The target was ADP-ribosyl cyclase/cyclic ADP-ribose hydrolase from Clupeocephala.

Target sequence: MQHVFERQRRNEMLFWSKTKEIVHAFTEKRSCYVTLEDTLLGFLLDGLTWCGKNESQEIFTTECSSWSDCVNNPVRSFWIQASAAFAASACGDVSVMLNGAIDMPFNPTSIFASVEVKNFNSSIMKSLTVLLVTKEGDVKTCESDASLKDLQNQLDPKLKYQCKIVPQSTIQTCISQPQIACDDCW

Starting minibinder, 69 residues: MSEEEKEAGEIIFARLADKNSTPEELEEAIELAEELIEKMEAEGNPDYKLEIKLLRIIIKLLRELLASQ

Here is the predicted structure of the unmutated complex.
Amino acid sequence: MQHVFERQRRNEMLFWSKTKEIVHAFTEKRSCYVTLEDTLLGFLLDGLTWCGKNESQEIFTTECSSWSDCVNNPVRSFWIQASAAFAASACGDVSVMLNGAIDMPFNPTSIFASVEVKNFNSSIMKSLTVLLVTKEGDVKTCESDASLKDLQNQLDPKLKYQCKIVPQSTIQTCISQPQIACDDCW
Amino acid sequence: MSEEEKEAGEIIFARLADKNSTPEELEEAIELAEELIEKMEAEGNPDYKLEIKLLRIIIKLLRELLASQ
């Protein structure tokens, strides 16, 4: 398996909510965007739960309690604080992939909404582009979704806000065709 | 990052992720994380700025866990 950080990274930070699989399929193949999980420590720590196996060098397991099952979970605390730090360091033109197939793409209980948006620094960040990921048959639009209006209203008015509908198939095409410039992927 | 740096990161976080870590193991993880930060700072690679912030978050959490014992 090739480690993502062995690639030359471009400077655009990519946030996501409820789109983890397609986002990381993209960043695994394309280096123009980086998520928190694509940093070296983020990559090593992704998928961690609060437990280890007593008899194993394996640090992370899939058999542990989930975040919601454990108060004071230090792994959850790490990811919350790491998400805040990642968001606070975001500069220039920033993007977020939100799930257009669910009722609330910008869900107030998500880490993106409750932690990351609140930590954006408008003195270094210029824009936020929402990439609303859709599947065939989805009818949701950037203009019609109330949760995306709520996102826009929470942003510093100085930030340029943009929303684009991006079919999942368009993302898959960009993953499979590296000759397409990343700026042309959506 | 070198293979040694990757292994250090895994050990440091394993102590945070293991509910059975002893105070001695937590203290050793903190020291290892501080050494890793010093090495990354000496290398001067600007791409490590976020990694160093993440390591400092881990140290903070390890200290809180140590204090809770």
């Amino acid at each position: 398996m090739q480690h993502v950080f062995e690639r030359q990274r471009r400077n655009e930070m990519l946030f996501w909510s409820k789109t983890k699989e397609i986002v990381h399929a993209f960043t695994e193949k394309r280096s123009c965007y980086v998520t928190l999980e694509d940093t070296l420590l983020g990559f090593l720590l992704d998928g961690l739960t609060w437990c280890g196996k007593n008899e194993s060098q394996e640090i992370f397991t899939t058999e542990c309690s989930s975040w919601s099952d454990c108060v004071n979970n230090p792994v959850r605390s790490f990811w919350i604080q790491a998400s805040a730090a990642f968001a606070a360091s975001a500069c220039g033109d920033v993007s977020v992939m939100l799930n257009g197939a669910i009722d609330m793409p910008f869900n107030p209980t998500s880490i993106f909404a409750s932690v990351e948006v609140k930590n954006f620094n408008s003195s270094i960040m210029k824009s936020l582009t929402v990439l609303l990921v859709t599947k065939e048959g989805d009818v949701k639009t950037c203009e019609s979704d109330a949760s995306l209006k709520d996102l826009q209203n929470q942003l510093d008015p100085k930030l340029k806000y943009q929303c684009k509908i991006v079919p999942q198939s368009t993302i898959q095409t960009c993953i499979s065709q590296p000759q397409i410039a990343c700026d042309d992927c959506w | 990052m070198s293979e040694e740096e990757k292994e250090a990161g895994e050990i440091i976080f394993a102590r945070l992720a293991d509910k059975n870590s002893t105070p001695e193991e937590l203290e050793e993880a903190i020291e290892l994380a501080e050494e890793l930060i010093e090495k990354m700072e000496a290398e001067g690679n600007p791409d490590y700025k976020l990694e160093i912030k993440l390591l400092r978050i881990i140290i903070k959490l390890l200290r809180e866990l140590l204090a809770s014992q």

All structures and binding outcomes described here came from computation, and none was measured experimentally.

## Variant 1: A17L+E51H

The double swap A17L+E51H was predicted to diminish binding relative to the starting design, which therefore remained the parent, the best design so far and the basis for the next variant. In the parent, A17 on binder helix 1 formed a backbone-to-backbone hydrogen bond with target C51. E51, on binder helix 3, lay against target T39 and L40 and hydrogen-bonded to the backbone of L40 and L41.

The variant could not be placed reliably on the target, so its contacts were unknown. Leucine may have crowded the close approach of the two backbones, or histidine may have been a poor substitute for the hydrogen-bonding carboxylate, but the two effects could not be separated.

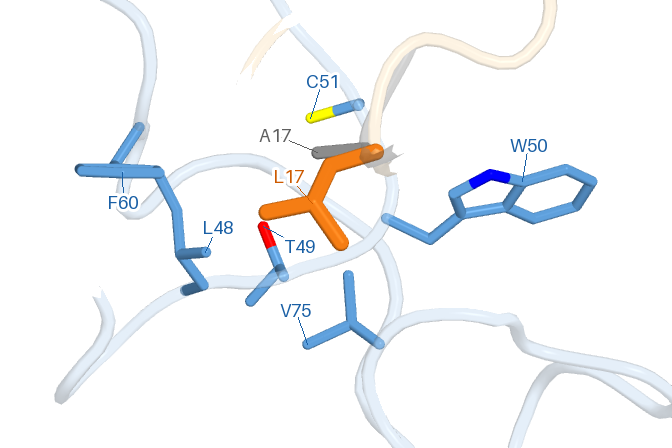
A17L, with the variant laid onto the parent's pose, showing the old side chain in gray, the new one in orange and target L48, T49, W50, C51, F60 and V75 in blue. Dashes in these pictures mark polar contacts in a single prediction; the text goes by what most predictions agree on, which may be fewer bonds.

## Variant 2: M1I

Predicted binding was essentially unchanged by M1I, and the swap was not kept. The binder's first residue sat in a loop and rested on target L40, whether it was methionine or isoleucine. Either hydrophobic side chain appeared adequate for this contact.

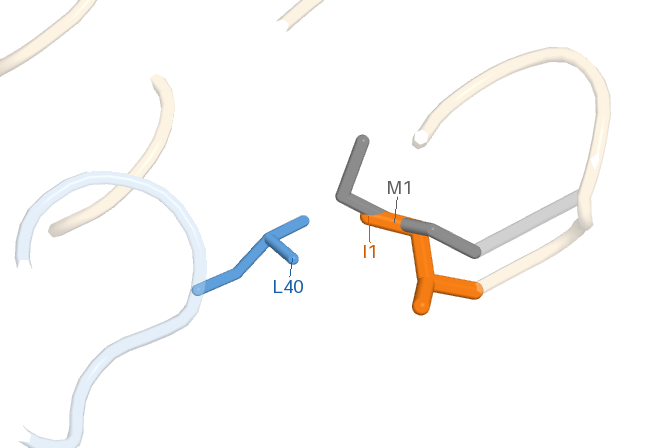
M1I beside target L40.

## Variant 3: F13M+I58V

The F13M+I58V variant was predicted to bind much more tightly and became the new parent. F13, on binder helix 1, had contacted target L45, L48, F60, V75 and F78. Methionine retained L45 and F78 but exchanged the others for L41 and L44, both helical residues of the target. On binder helix 3, position 58 stayed against target F78 after shortening to valine, while nearby L54 gained a contact with target T39.

A flexible methionine and a smaller valine may have let the two helices settle more comfortably onto this hydrophobic surface. Because the swaps came together, neither could be credited alone.

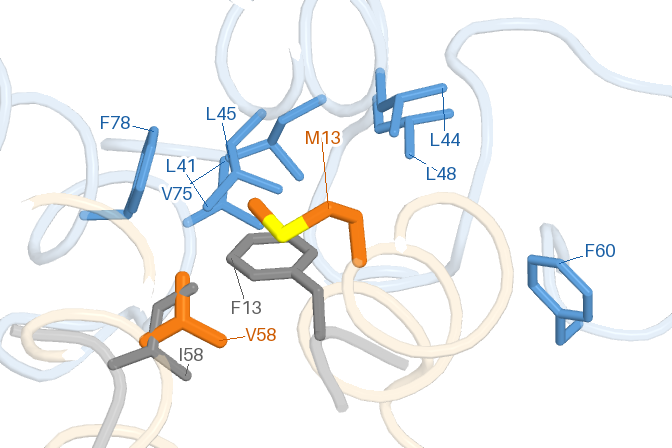
F13M+I58V among target L41, L44, L45, L48, F60, V75 and F78.

## Variant 4: M40L

M40L made no appreciable difference to predicted binding, so the parent was retained. M40, on binder helix 2, only grazed target L40, and the leucine that replaced it had no consistent contact with the target. The position seemed too peripheral for a conservative swap to matter.

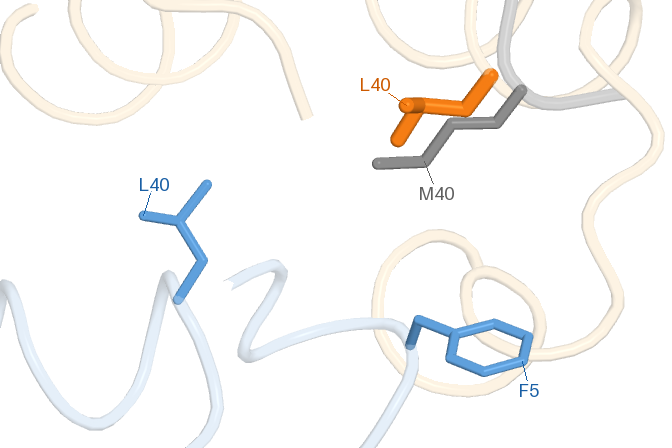
Binder swap M40L, shown with target F5 and L40.

## Variant 5: A17F+D47K

With A17F+D47K, predicted binding was sharply reduced, and the pair was discarded. In the parent, binder A17 touched target L48 and kept its backbone hydrogen bond to C51, while D47 on binder helix 3 formed a salt bridge with target R9.

No dependable bound arrangement emerged for the variant. Lysine would have put a positive charge near the target arginine, and phenylalanine may have been too large for the space that alanine occupied. Both variants that enlarged position 17 had now lost a well-defined pose, which suggested a size limit, although each carried another swap that could have been responsible.

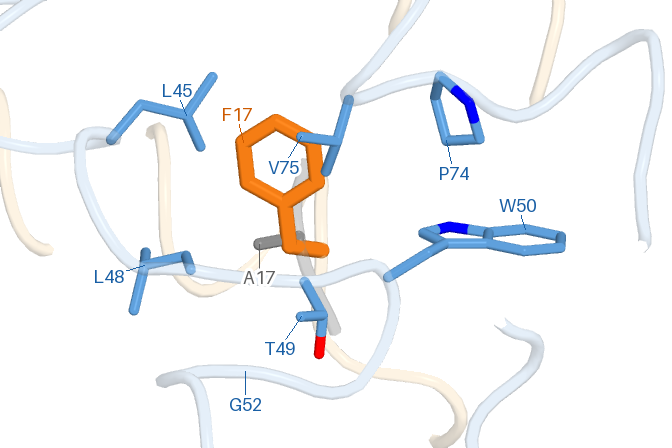
A17F, with the variant superimposed on the parent's pose, near target L45, L48, T49, W50, G52, P74 and V75.

## Variant 6: L16V

The single swap L16V was predicted to diminish binding greatly and was not carried forward. Position 16, on binder helix 1, contacted target P74 both before and after, but binder L54 lost its contact with target L41. These modest changes did not fully explain so large an effect. Valine is shorter than leucine and, being branched at its β-carbon, less suited to a helix, so it may have filled the site poorly or altered how the binder sat.

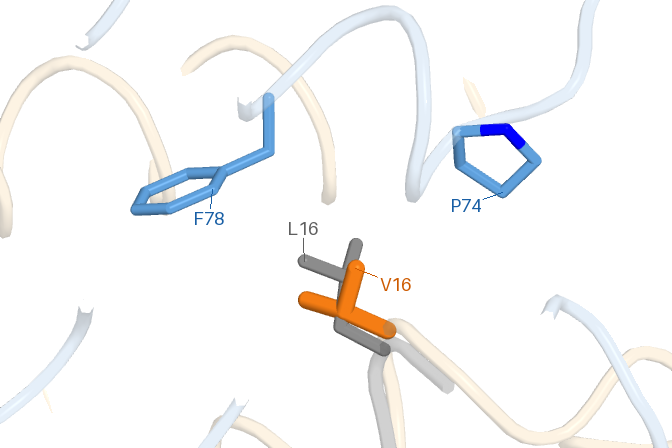
L16V next to target P74 and F78.

## Variant 7: E51Q

The E51Q variant was predicted to bind far more weakly, leaving the parent in place. Binder E51 had lain against target T39 and L40 and hydrogen-bonded to the L40 backbone. Glutamine kept only a glancing contact with T39, and binder L54 lost its own contact with that target residue.

Since glutamine is almost the same size as glutamate, the result pointed to the carboxylate itself. A charged oxygen is a strong acceptor for a backbone NH, and the neutral amide apparently could not hold this part of helix 3 in the same way.

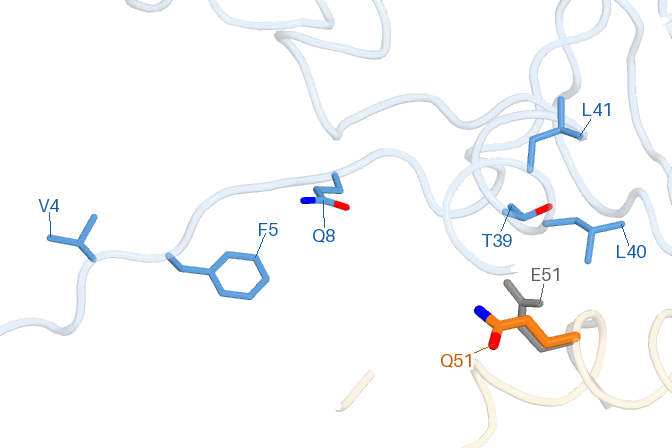
E51Q with target V4, F5, Q8, T39, L40 and L41.

## Variant 8: M13V

Predicted binding was improved by M13V, and this variant took over as the parent. Binder M13 had reached target L41, L44, L45 and F78, whereas valine touched only L44 and L45. Other binder residues gained contacts: L16 with target L45, L50 with target T39, and V58 with target L41. Binder L54, meanwhile, lost touch with L41.

The smaller side chain thus covered less of the target itself, but it may have made room for its neighbours to pack. The contrast with L16V suggested that the value of a valine depended on the local space, even within one helix.

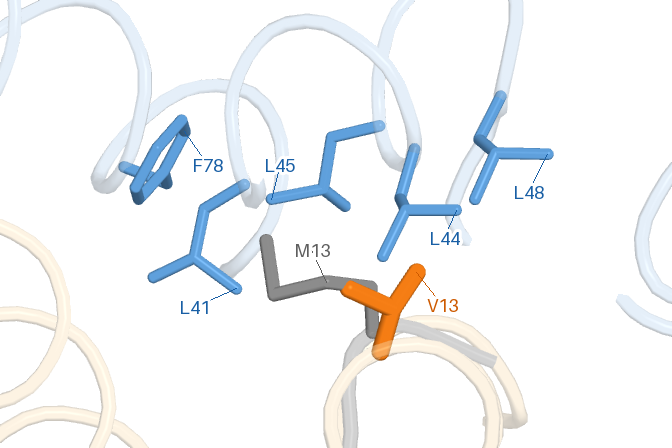
M13V facing target L41, L44, L45, L48 and F78.

## Variant 9: K6F+V13M

K6F+V13M left predicted binding about where it was, and neither swap was adopted. K6, on binder helix 1, had only brushed target L40 and L44, while phenylalanine made fuller contact with L40, F43 and L44. Methionine at binder position 13 again reached target L41 and F78. Elsewhere, binder A17 gained target L48 and binder L54 traded target L36 for L41, but the contacts of binder L16 with target L45 and binder L50 with target T39 disappeared.

V13M alone would have undone the preceding improvement, so the level result suggested that F6 offered some compensation. K6F was not tested with V13 in place.

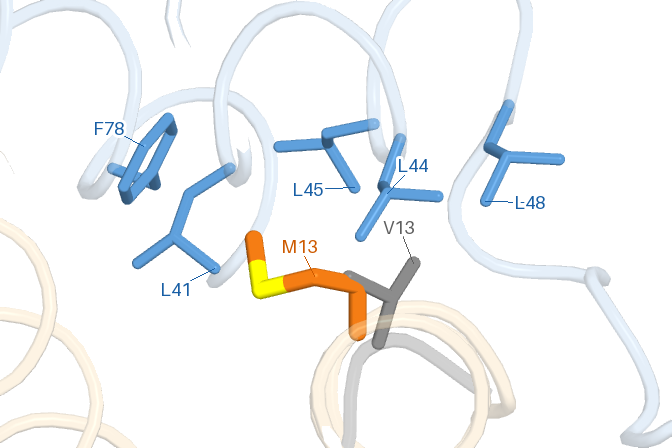
V13M against target L41, L44, L45, L48 and F78.

## Variant 10: L16V+E51T

A large reduction in predicted binding followed L16V+E51T, and the parent stood. In that parent, L16 contacted target L45 and P74 and made a backbone hydrogen bond to W50, while binder E51 was hydrogen-bonded to the backbone of target L40. The variant's position on the target was too uncertain to assign contacts. L16V had already been harmful alone, and threonine lacks both the reach and the charge of glutamate, so both swaps plausibly contributed.

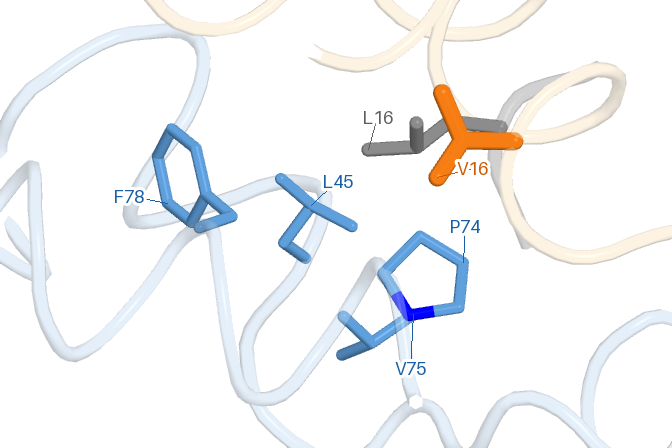
L16V, with the variant overlaid on the parent's pose, beside target L45, P74, V75 and F78.

## Variant 11: E51A

E51A was predicted to diminish binding severely and was rejected. Alanine made no lasting contact with the target, giving up the packing against target T39 and L40 along with the hydrogen bond. The binder shifted, and its L16, L50 and L54 lost contact with target L45, T39 and L36, respectively. Losses on both helix 1 and helix 3 suggested that E51 helped to set the position of the whole binder.

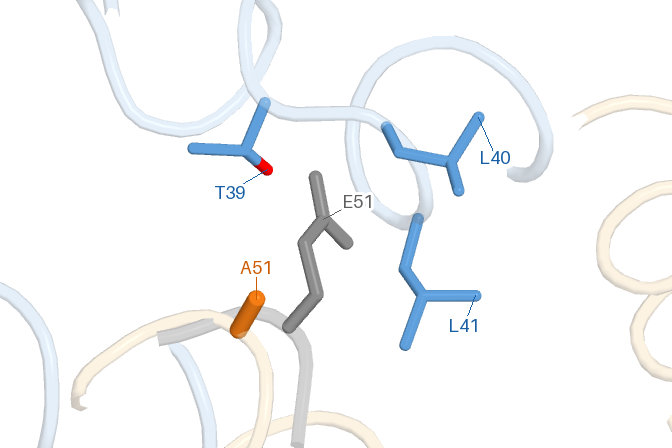
E51A opposite target T39, L40 and L41.

## Variant 12: D18N+I57V

The D18N+I57V variant was predicted to bind about as tightly as the parent and was not pursued. Binder residue 18, in a loop, went from a faint contact with target W50 to a faint one with C51. On binder helix 3, valine at position 57 met target Q81 just as isoleucine had. Removing a charge and a methyl group together appeared to cost little at these lightly engaged sites.

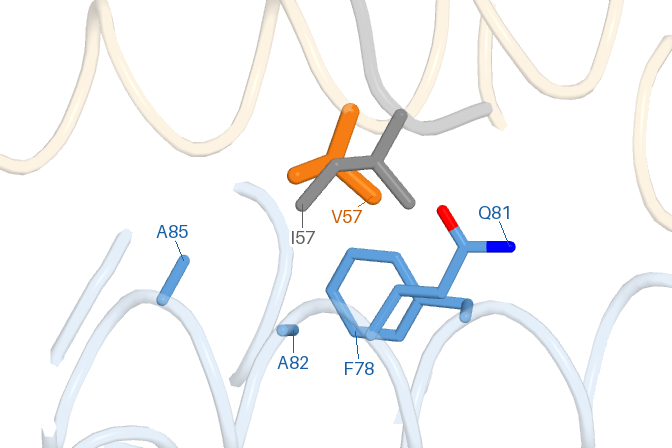
I57V near target F78, Q81, A82 and A85.

## Variant 13: E10R+L16F

E10R+L16F was predicted to boost binding, and both swaps passed into a new parent. Position 10, on binder helix 1, lay against target L44 before and after the charge reversal, with no new salt bridge. Binder F16 kept target L45 and P74 and extended to V75 and F78, although the backbone hydrogen bond to W50 was no longer seen. L65, on binder helix 3, gained a contact with target W50.

The aromatic ring may have filled this hydrophobic patch more completely, an interpretation consistent with the poor showing of the smaller valine. L16F was not tested alone, however, and a contribution from E10R could not be excluded.

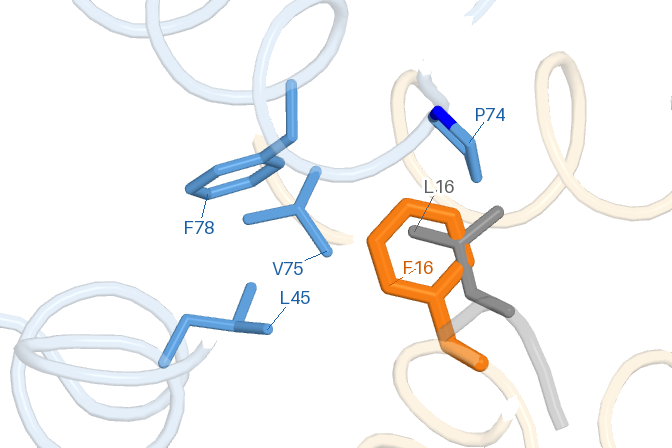
L16F among target L45, P74, V75 and F78.

## Variant 14: L61T

Predicted binding was reduced by L61T, so leucine was retained. L61, on binder helix 3, had rested on target S77 and F78, whereas threonine touched P74 instead. The shorter, more polar side chain probably could not replace the hydrophobic cover that leucine gave F78.

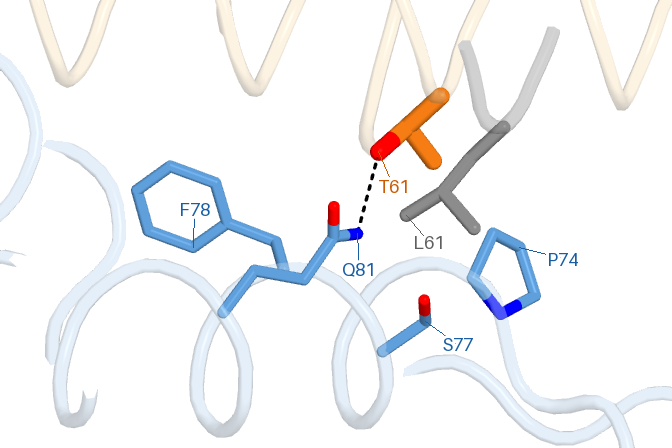
L61T with target P74, S77, F78 and Q81.

## Variant 15: V13M+V58I

The V13M+V58I variant was predicted to bind more weakly, and the parent kept both valines. Binder M13 added target L41 to the contacts with L44 and L45, and binder I58 touched target L41 and F78 as valine had. Binder L65, however, lost target W50. The added bulk may have hindered close seating of the helices. This agreed with the earlier preference for valine over methionine at position 13, but left the separate effect of position 58 unresolved.

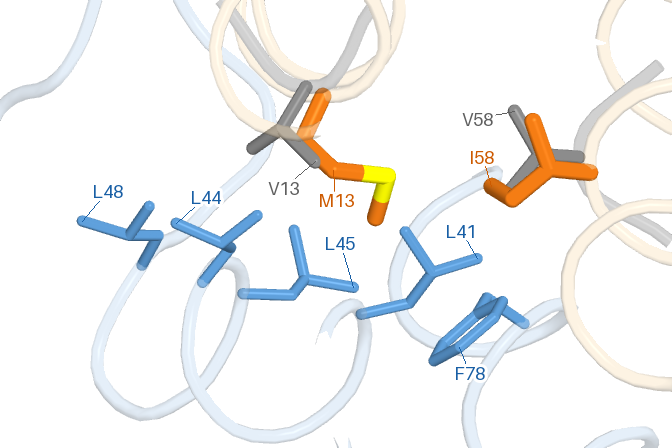
V13M+V58I beside target L41, L44, L45, L48 and F78.

## Variant 16: K6L+R10L

K6L+R10L was predicted to diminish binding substantially and was set aside. In the parent, K6 had skimmed target L40 and R10 had lain against target L44. In the variant the binder moved, with both leucines meeting target F5 and binder L10 also reaching target L40 and L41. Binder E3 gained a contact with target F5 and a salt bridge to R9, and binder E7 hydrogen-bonded to target H3.

At the same time, binder M1 lost target L40 and binder V13 lost target L44 and L45. The new hydrophobic residues seemed to draw helix 1 toward the target's N-terminal segment, where the added contacts did not make up for the packing that was lost.

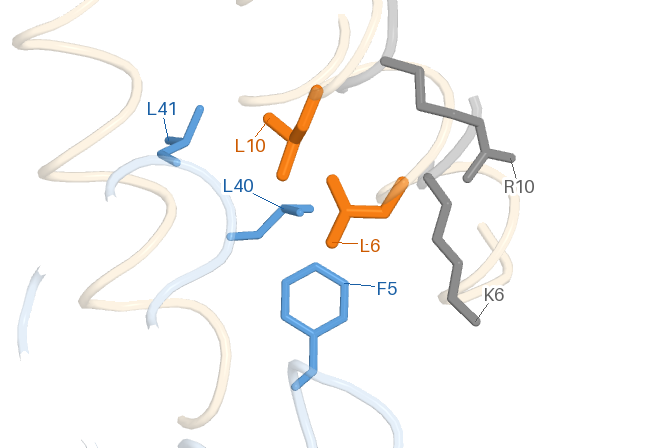
K6L+R10L, with the parent binder laid onto the variant's pose, near target F5, L40 and L41.

## The final design and the target's preferences

The best design was variant 13, which differed from the start by E10R+F13V+L16F+I58V and was predicted to bind much more tightly, with a confidently modelled interface.

Final sequence: MSEEEKEAGRIIVARFADKNSTPEELEEAIELAEELIEKMEAEGNPDYKLEIKLLRIVIKLLRELLASQ

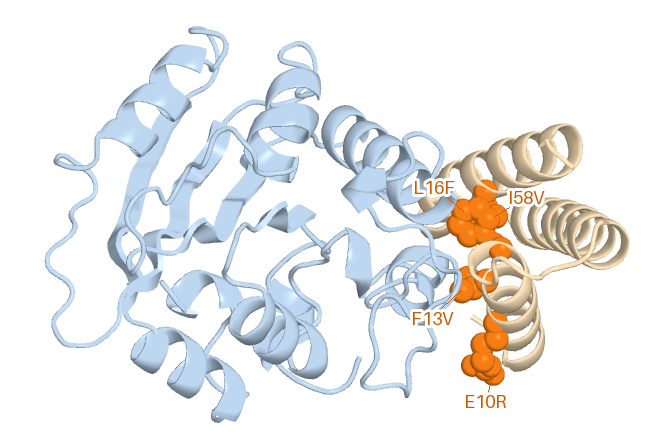
The whole final complex, with the target in pale blue, the binder in pale orange and the side chains that differ from the start as orange spheres.

The predictions favored a binder that laid helices 1 and 3 across the hydrophobic surface formed by target L41, L44, L45, P74, V75 and F78, with side chains sized to each site. On the binder, this meant a compact valine at position 13, a large hydrophobic residue at 16 (phenylalanine in the best design) and leucine rather than threonine at 61. Binder V58 and R10 belonged to favorable combinations but were never tested alone, while L50, L54, L55 and L65 supplied further packing and were never varied. The clearest polar preference was for glutamate at binder position 51, hydrogen-bonded to the backbone of target L40. Binder positions 1, 18, 40 and 57 tolerated the conservative swaps tried.

The predictions disfavored replacing binder E51, shrinking position 16 to valine, enlarging 13 and 58 together, and placing leucines at both 6 and 10. Less certainly, since the evidence came only from paired swaps, they also argued against bulk at binder position 17 and a positive charge at 47, opposite target R9.